Designing a minibinder for a HIT domain protein

The target, a HIT domain-containing protein from Actinomycetota: MLERLWAGWRSEYVSGFGPEGNNVPQDGESIFSRILASGLPDDETHIVARGSKCFVILNAYPYASGHCLVLPYRQVANLEDLTDDERNELWLTVRDATLALKTAFAPAGLNVGLNLGAPAGGSVAQHLHVHLVPRWVGDTNFTVAIANTKVLSEPLTTTASRLRAAWPKGSPR

The starting binder, 64 residues long: DDVEVYEIGNYLKFIIRIKGKQFEVVMDLDSKNLFMFLDVDDIDFVAELFNLVFEAYKKFKEKQ

Backbone model:
């Protein structure tokens, strides 16, 4: 049960990014880098915000409505590898996404996750990303709330539209 | 000390006290993923919380 929910954190965000498509990540390439290089429109990838150094994309298998990821465009595994400009924009983008989530979904709080690299013993560089998972009063812990069916209450296209509409002014689309 | 570290099964739990507030961050030792729950009004602490966690984790690893 929980393993299936964790599988939604894997790299299969859009159709055509599996083993059979032309959009298979190359050796060492993250799924996010593959998505960025694909040329697919934001309406298909569910990218909801683009800054100069960082972007925001919806998780294809969300734990909850509004579950989004904040990432630098450049594939780096560790916070220390970000330039100062990238690091500053990353946290400003996390704040902007939080404000958009607050406006669009009125959550009581957030589960915030940071994915850096492979498990112990792994060697493949990951693409640093921050998870933002909205939580509401009376929901269960992070993994059980997902299992209680809030995950798929609306299509990803609707979630993306709501977040784009709620995005703080002053941020380029 | 601003950060306490507890090993619980395959997780590390970090208790962090800053500016009169207490935060809890959990690291999964297999994936290195970090997780926390925050009030939306506390989102500006996230950068500092992650930095403190990594500093504490580095010290934890050096004692292994």
């Amino acid at each position: 049960m929980l393993e299936r929910l964790w599988a939604g954190w894997r790299s299969e965000y859009v159709s055509g990014f599996g083993p059979e498509g032309n959009n298979v990540p190359q050796d060492g390439e993250s799924i996010f880098s593959r998505i960025l290089a694909s040329g697919l429109p934001d309406d298909e990838t569910h990218i909801v915000a683009r800054g100069s150094k960082c972007f925001v994309i919806l998780n294809a298998y969300p734990y909850a409505s509004g579950h989004c990821l904040v990432l630098p465009y450049r594939q780096v595994a560790n916070l220390e590898d970000l330039t100062d400009d990238e690091r500053n924009e990353l946290w400003l983008t996390v704040r902007d996404a939080t404000l958009a989530l607050k406006t669009a979904f009125a959550p009581a709080g957030l589960n915030v996750g940071l994915n850096l690299g492979a498990p112990a013993g792994g060697s493949v560089a990951q693409h640093l990303h921050v998870h933002l998972v909205p939580r509401w009063v009376g929901d269960t812990n992070f993994t059980v709330a997902i299992a209680n069916t809030k995950v798929l209450s609306e299509p990803l296209t609707t979630t993306a539209s709501r977040l784009r509409a709620a995005w703080p002014k002053g941020s380029p689309r | 000390d601003d950060v306490e570290v507890y090993e619980i099964g395959n997780y590390l739990k970090f208790i962090i006290r800053i500016k009169g507030k207490q935060f809890e961050v959990v690291m999964d030792l297999d994936s290195k993923n970090l997780f926390m729950f925050l009030d939306v009004d506390d989102i500006d602490f996230v950068a500092e919380l992650f930095n403190l966690v990594f500093e504490a984790y580095k010290k934890f690893k050096e004692k292994q």

The site is an exposed target strand and the helices beside it. The binder's fourth strand pairs with it through backbone hydrogen bonds to target L110, V112 and L114. The binder's helix lies against target W91, V94 and T98, and the connecting loop meets target K102. All structures and effects on binding here are a model's predictions, not measurements. Each candidate mutates the current lead, initially the starting binder, and is compared with it.

1. What would you expect L34→F/D41→G/F54→V to do to binding? The prediction is that it weakens it. On the strand, F34 keeps its backbone bond and reaches target L116. But G41 in the loop loses the salt bridge to target K102, and V54 in the helix gives up the phenylalanine's packing against target L79, L114 and L116. Either loss could be responsible.

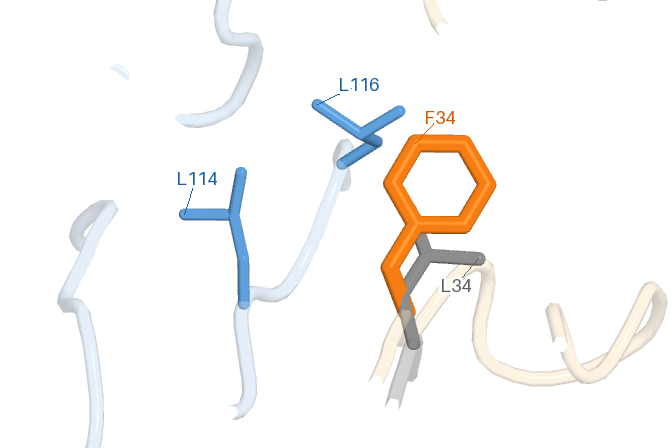
L34→F beside target L114 and L116, with the old side chain gray, the new one orange and target residues blue. In every panel, a dashed line is a polar contact in that particular model; some don't hold up in repeat predictions, and the text doesn't count them.

2. Is the K32→Y/M36→F/D44→E variant predicted to bind more strongly? No, far more weakly. Y32 gains packing and a backbone bond with target L116, F36 keeps methionine's contacts with target V112, and E44 loses a marginal touch on target R95. Binder I43 and F54 also lose some packing, so the bulkier strand may unseat the helix.

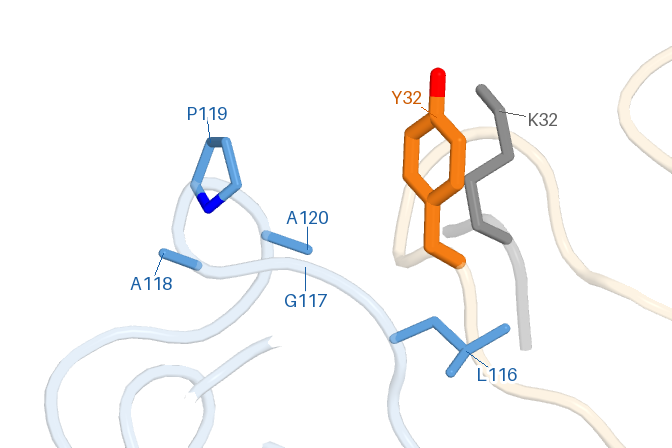
K32→Y near target L116, A118 and P119.

3. Is V46→A likely to harm binding? No, it is likely neutral. This helix position goes from packing on target W91 to grazing it, so valine's extra bulk seems dispensable. The lead stays.

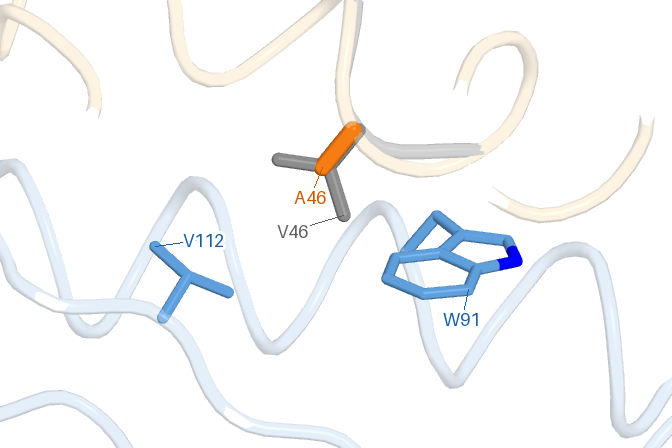
V46→A near target W91 and V112.

4. Is V40→I harmful or helpful to the modelled complex? Harmful. The larger loop residue still meets target K102, now packs on P107, A108 and L110, and bonds to the A108 backbone. Meanwhile binder I43 and V46 lose their packing on target V94 and W91. The loop's gain may come at the helix's expense.

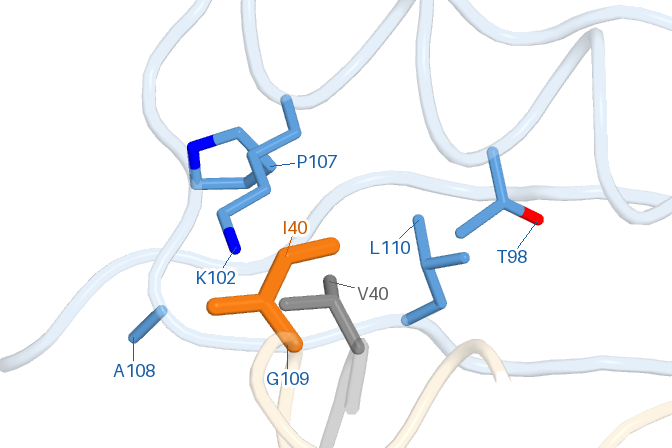
V40→I among target K102, P107, A108 and L110.

5. Could L29→A/N33→A/L38→E give the binder a tighter hold? No, the predicted hold is far looser, and the model cannot place the binder reliably. In the lead, loop residue L29 has no stable target contact, N33 rests on target N115, and L38 pairs with target L110. A charge in this hydrophobic stretch of strand is a plausible culprit, though untested alone.

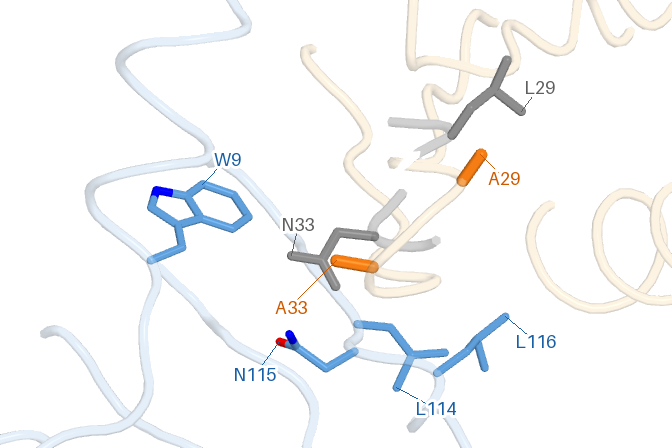
N33→A and L29→A, with target W9, L114, N115 and L116.

6. What should D39→P do to the strength of binding? Probably strengthen it, and this candidate becomes the current lead. Like aspartate, proline only brushes target A108 and G109 at the strand's end. Its neighbor V40, however, gains packing and a backbone bond with target A108, while binder F35 leaves target W6 and W9. Proline's restricted backbone may hold the loop in a favorable shape.

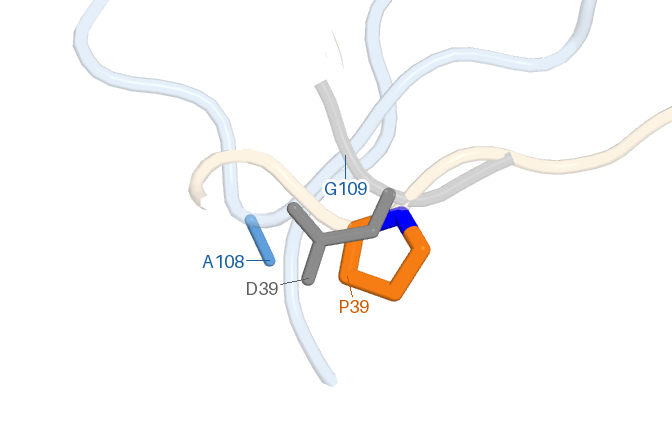
D39→P beside target A108 and G109.

7. Does the model expect P39→I/V40→E/A47→G to bind more strongly? No, much more weakly. I39 touches as little as proline did. E40 forms a salt bridge with target K102 but loses valine's packing and backbone bond with A108, and G47 draws back from target W91. The new charge pair apparently cannot make up for the other changes.

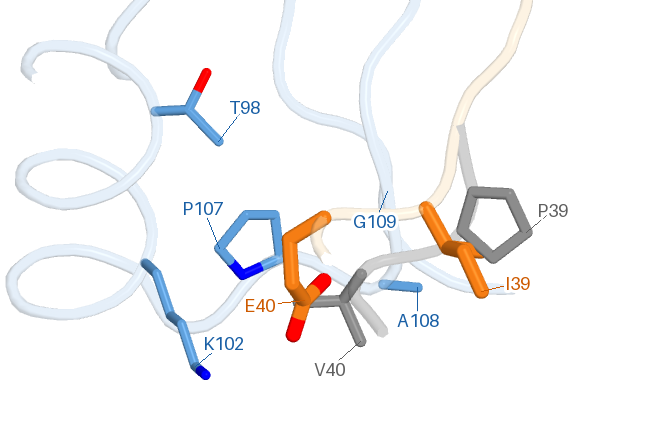
V40→E and P39→I near target K102, A108 and G109.

8. Is A47→G alone likely to be harmful? No, it is predicted to be neutral, and the lead stays. Removing this helix methyl group leaves only a faint contact with target W91. That points to the mutations at 39 and 40 as the likelier trouble in the previous candidate.

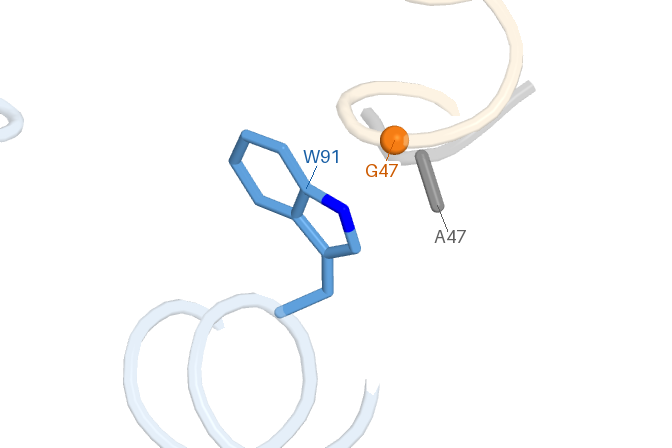
A47→G beside target W91, with the old binder laid onto the new pose.

9. Does K32→M help or harm the predicted complex? It harms it. Methionine keeps lysine's backbone bond and packing with target L116 but loses G117. Along the strand, binder L34 stops packing on target L114, while S31 and N33 gain hydrogen bonds to target N115. These mixed changes offer no clear explanation.

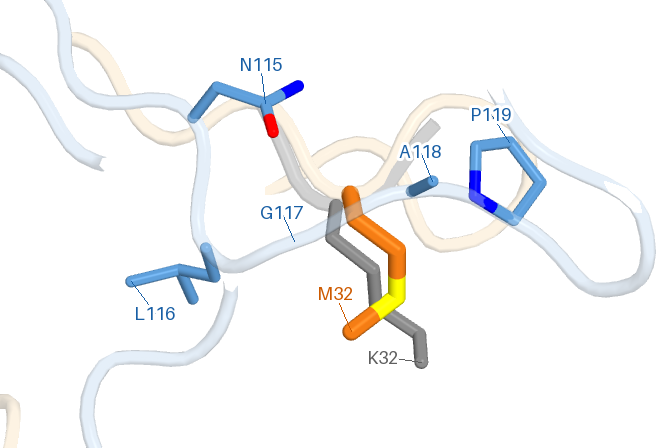
K32→M near target L116 and G117.

10. Could S31→D tighten the hold? No, the computed hold stays similar, so the lead is unchanged. This loop position trades glancing contacts with target N115 and G117 for one with P119, and the new charge finds no partner.

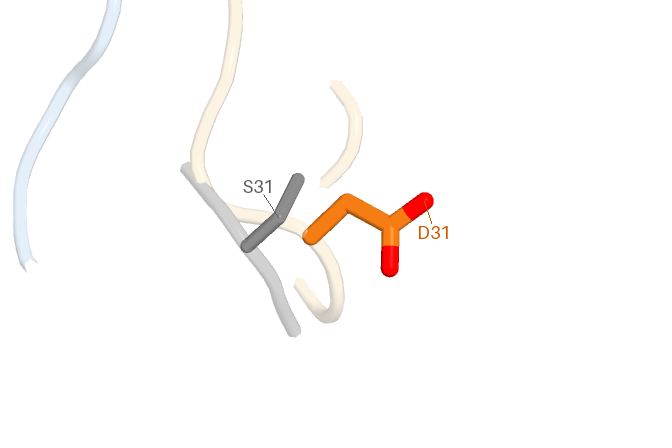
S31→D, with no target residue close enough to be drawn.

11. What would you predict for F37→P? Probably weaker binding. Phenylalanine packs on target G109, L110, N111 and R135, whereas proline hardly reaches the target. Proline also lacks a backbone NH and fits poorly within a strand, so both packing and strand shape may suffer.

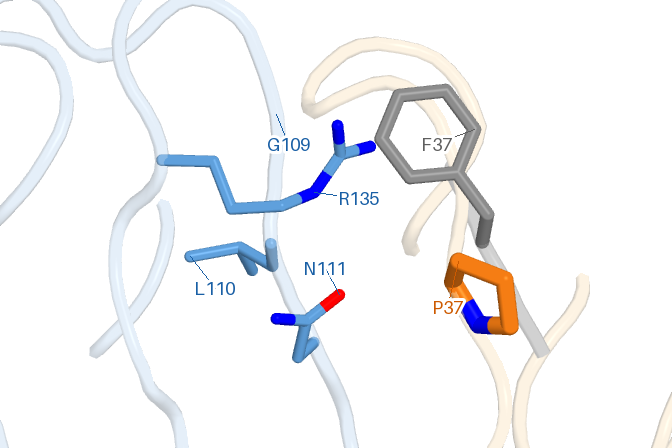
F37→P opposite target G109, L110, N111 and R135.

12. Is the F35→W/F37→Y/V46→A variant predicted to bind more strongly? Yes, and it becomes the current lead. Where F35 packed only on target N111, tryptophan also spreads over L5, W6, V112, G113, H131 and V133. Y37 keeps most of phenylalanine's contacts, and position 46 shifts from target V94 and R95 to W91. The broad indole ring is an attractive explanation, but it is never tested alone.

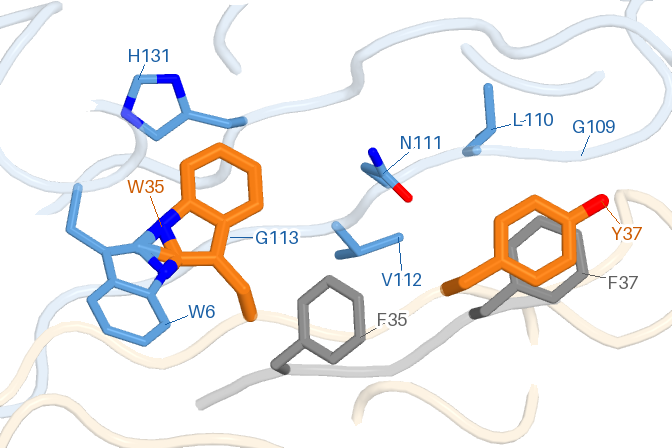
F35→W and F37→Y against target W6, the G109 to G113 stretch and H131.

13. Is K32→M/M36→V/L38→I likely to harm binding? No, it is likely beneficial, and these mutations join the lead. All keep their backbone bonds, while M32 adds packing on target L116 and A118, and I38 on target V112. Valine and isoleucine are β-branched and favor strands, which may steady the pairing. K32→M fared worse alone on an earlier lead, so either its surroundings matter or the other mutations outweigh it.

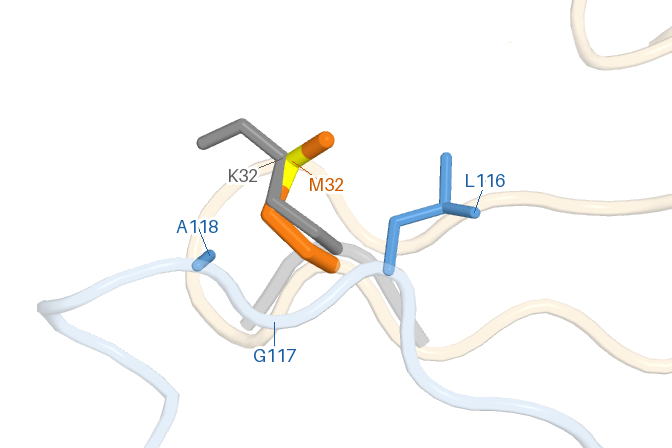
K32→M beside target L116, G117 and A118.

14. On this lead, is A47→G harmful or helpful? Neither, according to the prediction, and it is not kept. Packing on target W91 again fades to a light touch, apparently at little cost.

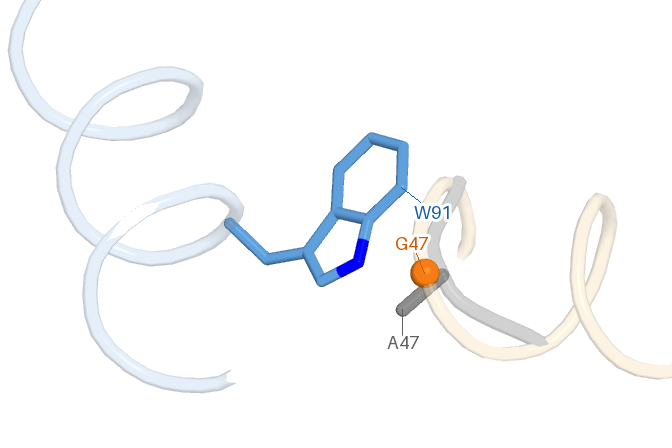
A47→G beside target W91.

15. Could N33→D/A47→G/K59→R strengthen the grip? No, the modelled grip is similar, and the lead stays. Aspartate preserves the strand's hydrogen bond to target N115, G47 eases off target W91, and helix position 59 has no lasting target contact with either side chain.

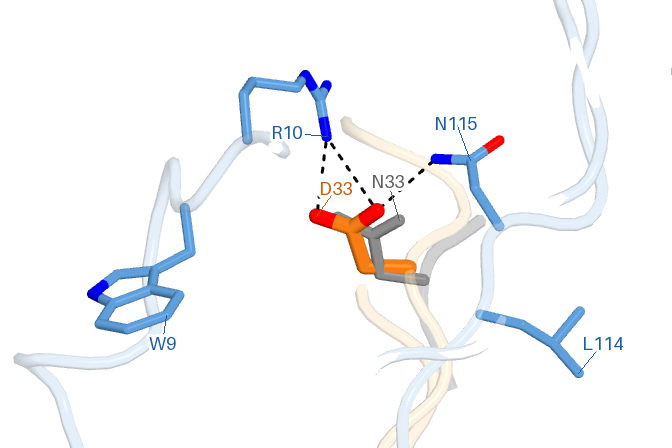
N33→D near target W9, R10, L114 and N115.

16. What do you expect S31→T/A47→G/K61→E to do to binding? Probably nothing, so the lead holds. T31 keeps the backbone hydrogen bond to target N115, and G47 again only skims target W91. The charge reversal at helix position 61 makes no stable contact with the target.

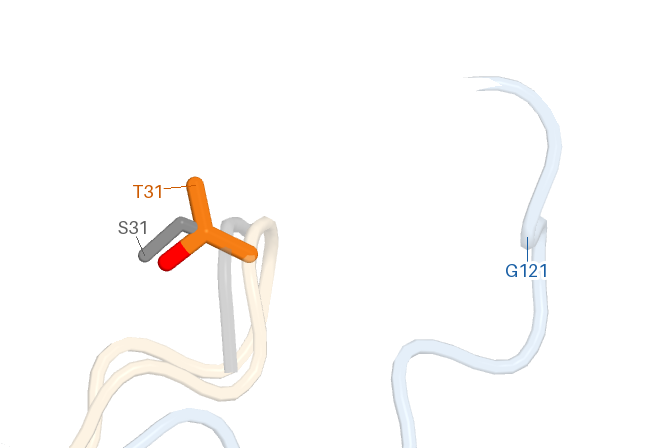
S31→T near target G121.

17. Is the A46→N variant expected to bind more strongly? No, more weakly. Asparagine packs on target W91 just as alanine does, so lost contact is not the explanation. Since valine and alanine both serve here, a polar amide may be costly to bury against this hydrophobic patch.

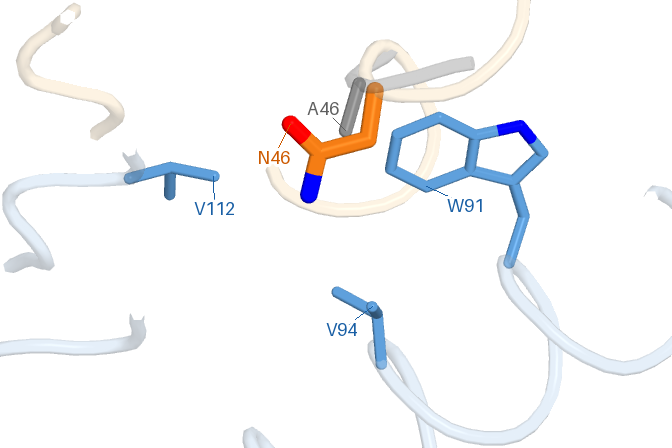
A46→N among target W91, V94 and V112.

18. Is L34→I likely to be harmful? No, it is likely neutral, and the lead stays. Both isomers keep the backbone bond to target L114 and pack on target L116.

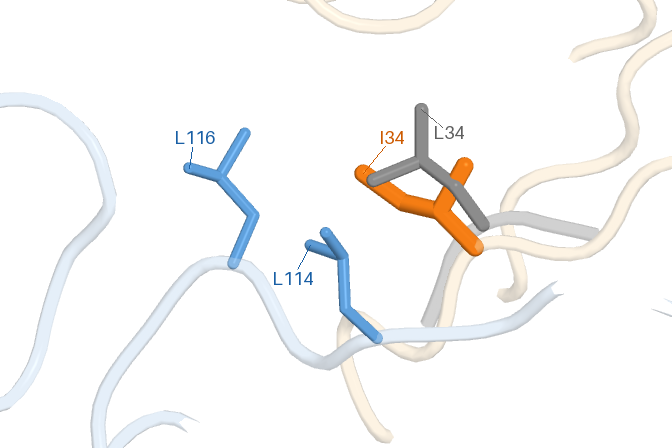
L34→I beside target L114 and L116.

The best design overall is candidate 13, which carries K32→M/F35→W/M36→V/F37→Y/L38→I/D39→P/V46→A. It is predicted to bind far better than the start, with a confidently modelled interface.

Its sequence: DDVEVYEIGNYLKFIIRIKGKQFEVVMDLDSMNLWVYIPVDDIDFAAELFNLVFEAYKKFKEKQ

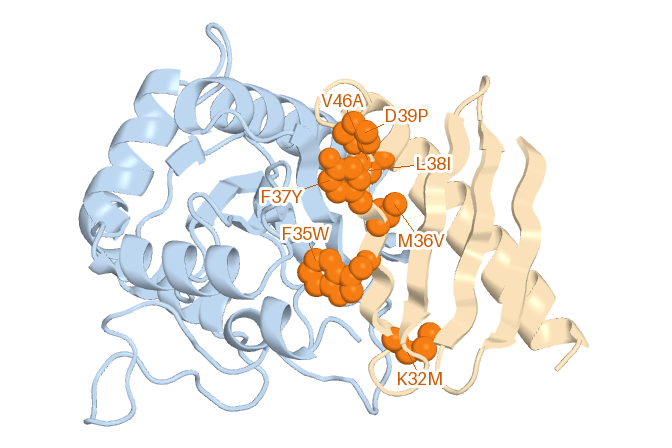
The final complex, with the target pale blue, the binder pale orange and side chains that differ from the start as orange spheres.

What does this target want from a binder? The predictions favor a strand whose positions 32, 34, 36 and 38 pair with the backbone of target L116, L114, V112 and L110. Leucine or isoleucine suits 34. Methionine at 32 succeeds in company with valine at 36 and isoleucine at 38. Between them, the best design has a hydrogen-bonding residue at 33 for target N115, tryptophan at 35 reaching target H131 and V133, and an aromatic ring at 37 against target R135.

Beyond the strand, the predictions favor proline at 39 and valine at 40, with D41 retained opposite target K102. The helix offers hydrophobic I43 to target V94 and T98, a small nonpolar residue at 46 to W91, and F50 to W91, V112 and L114. Positions 31, 47, 59 and 61 tolerate the changes tried.

The predictions argue against proline at 37, isoleucine at 40 and asparagine at 46. Glutamate at 38 or 40, aromatics at 32 and 36, and trimming D41 or F54 are also suspect, though each appears only in combination with other mutations.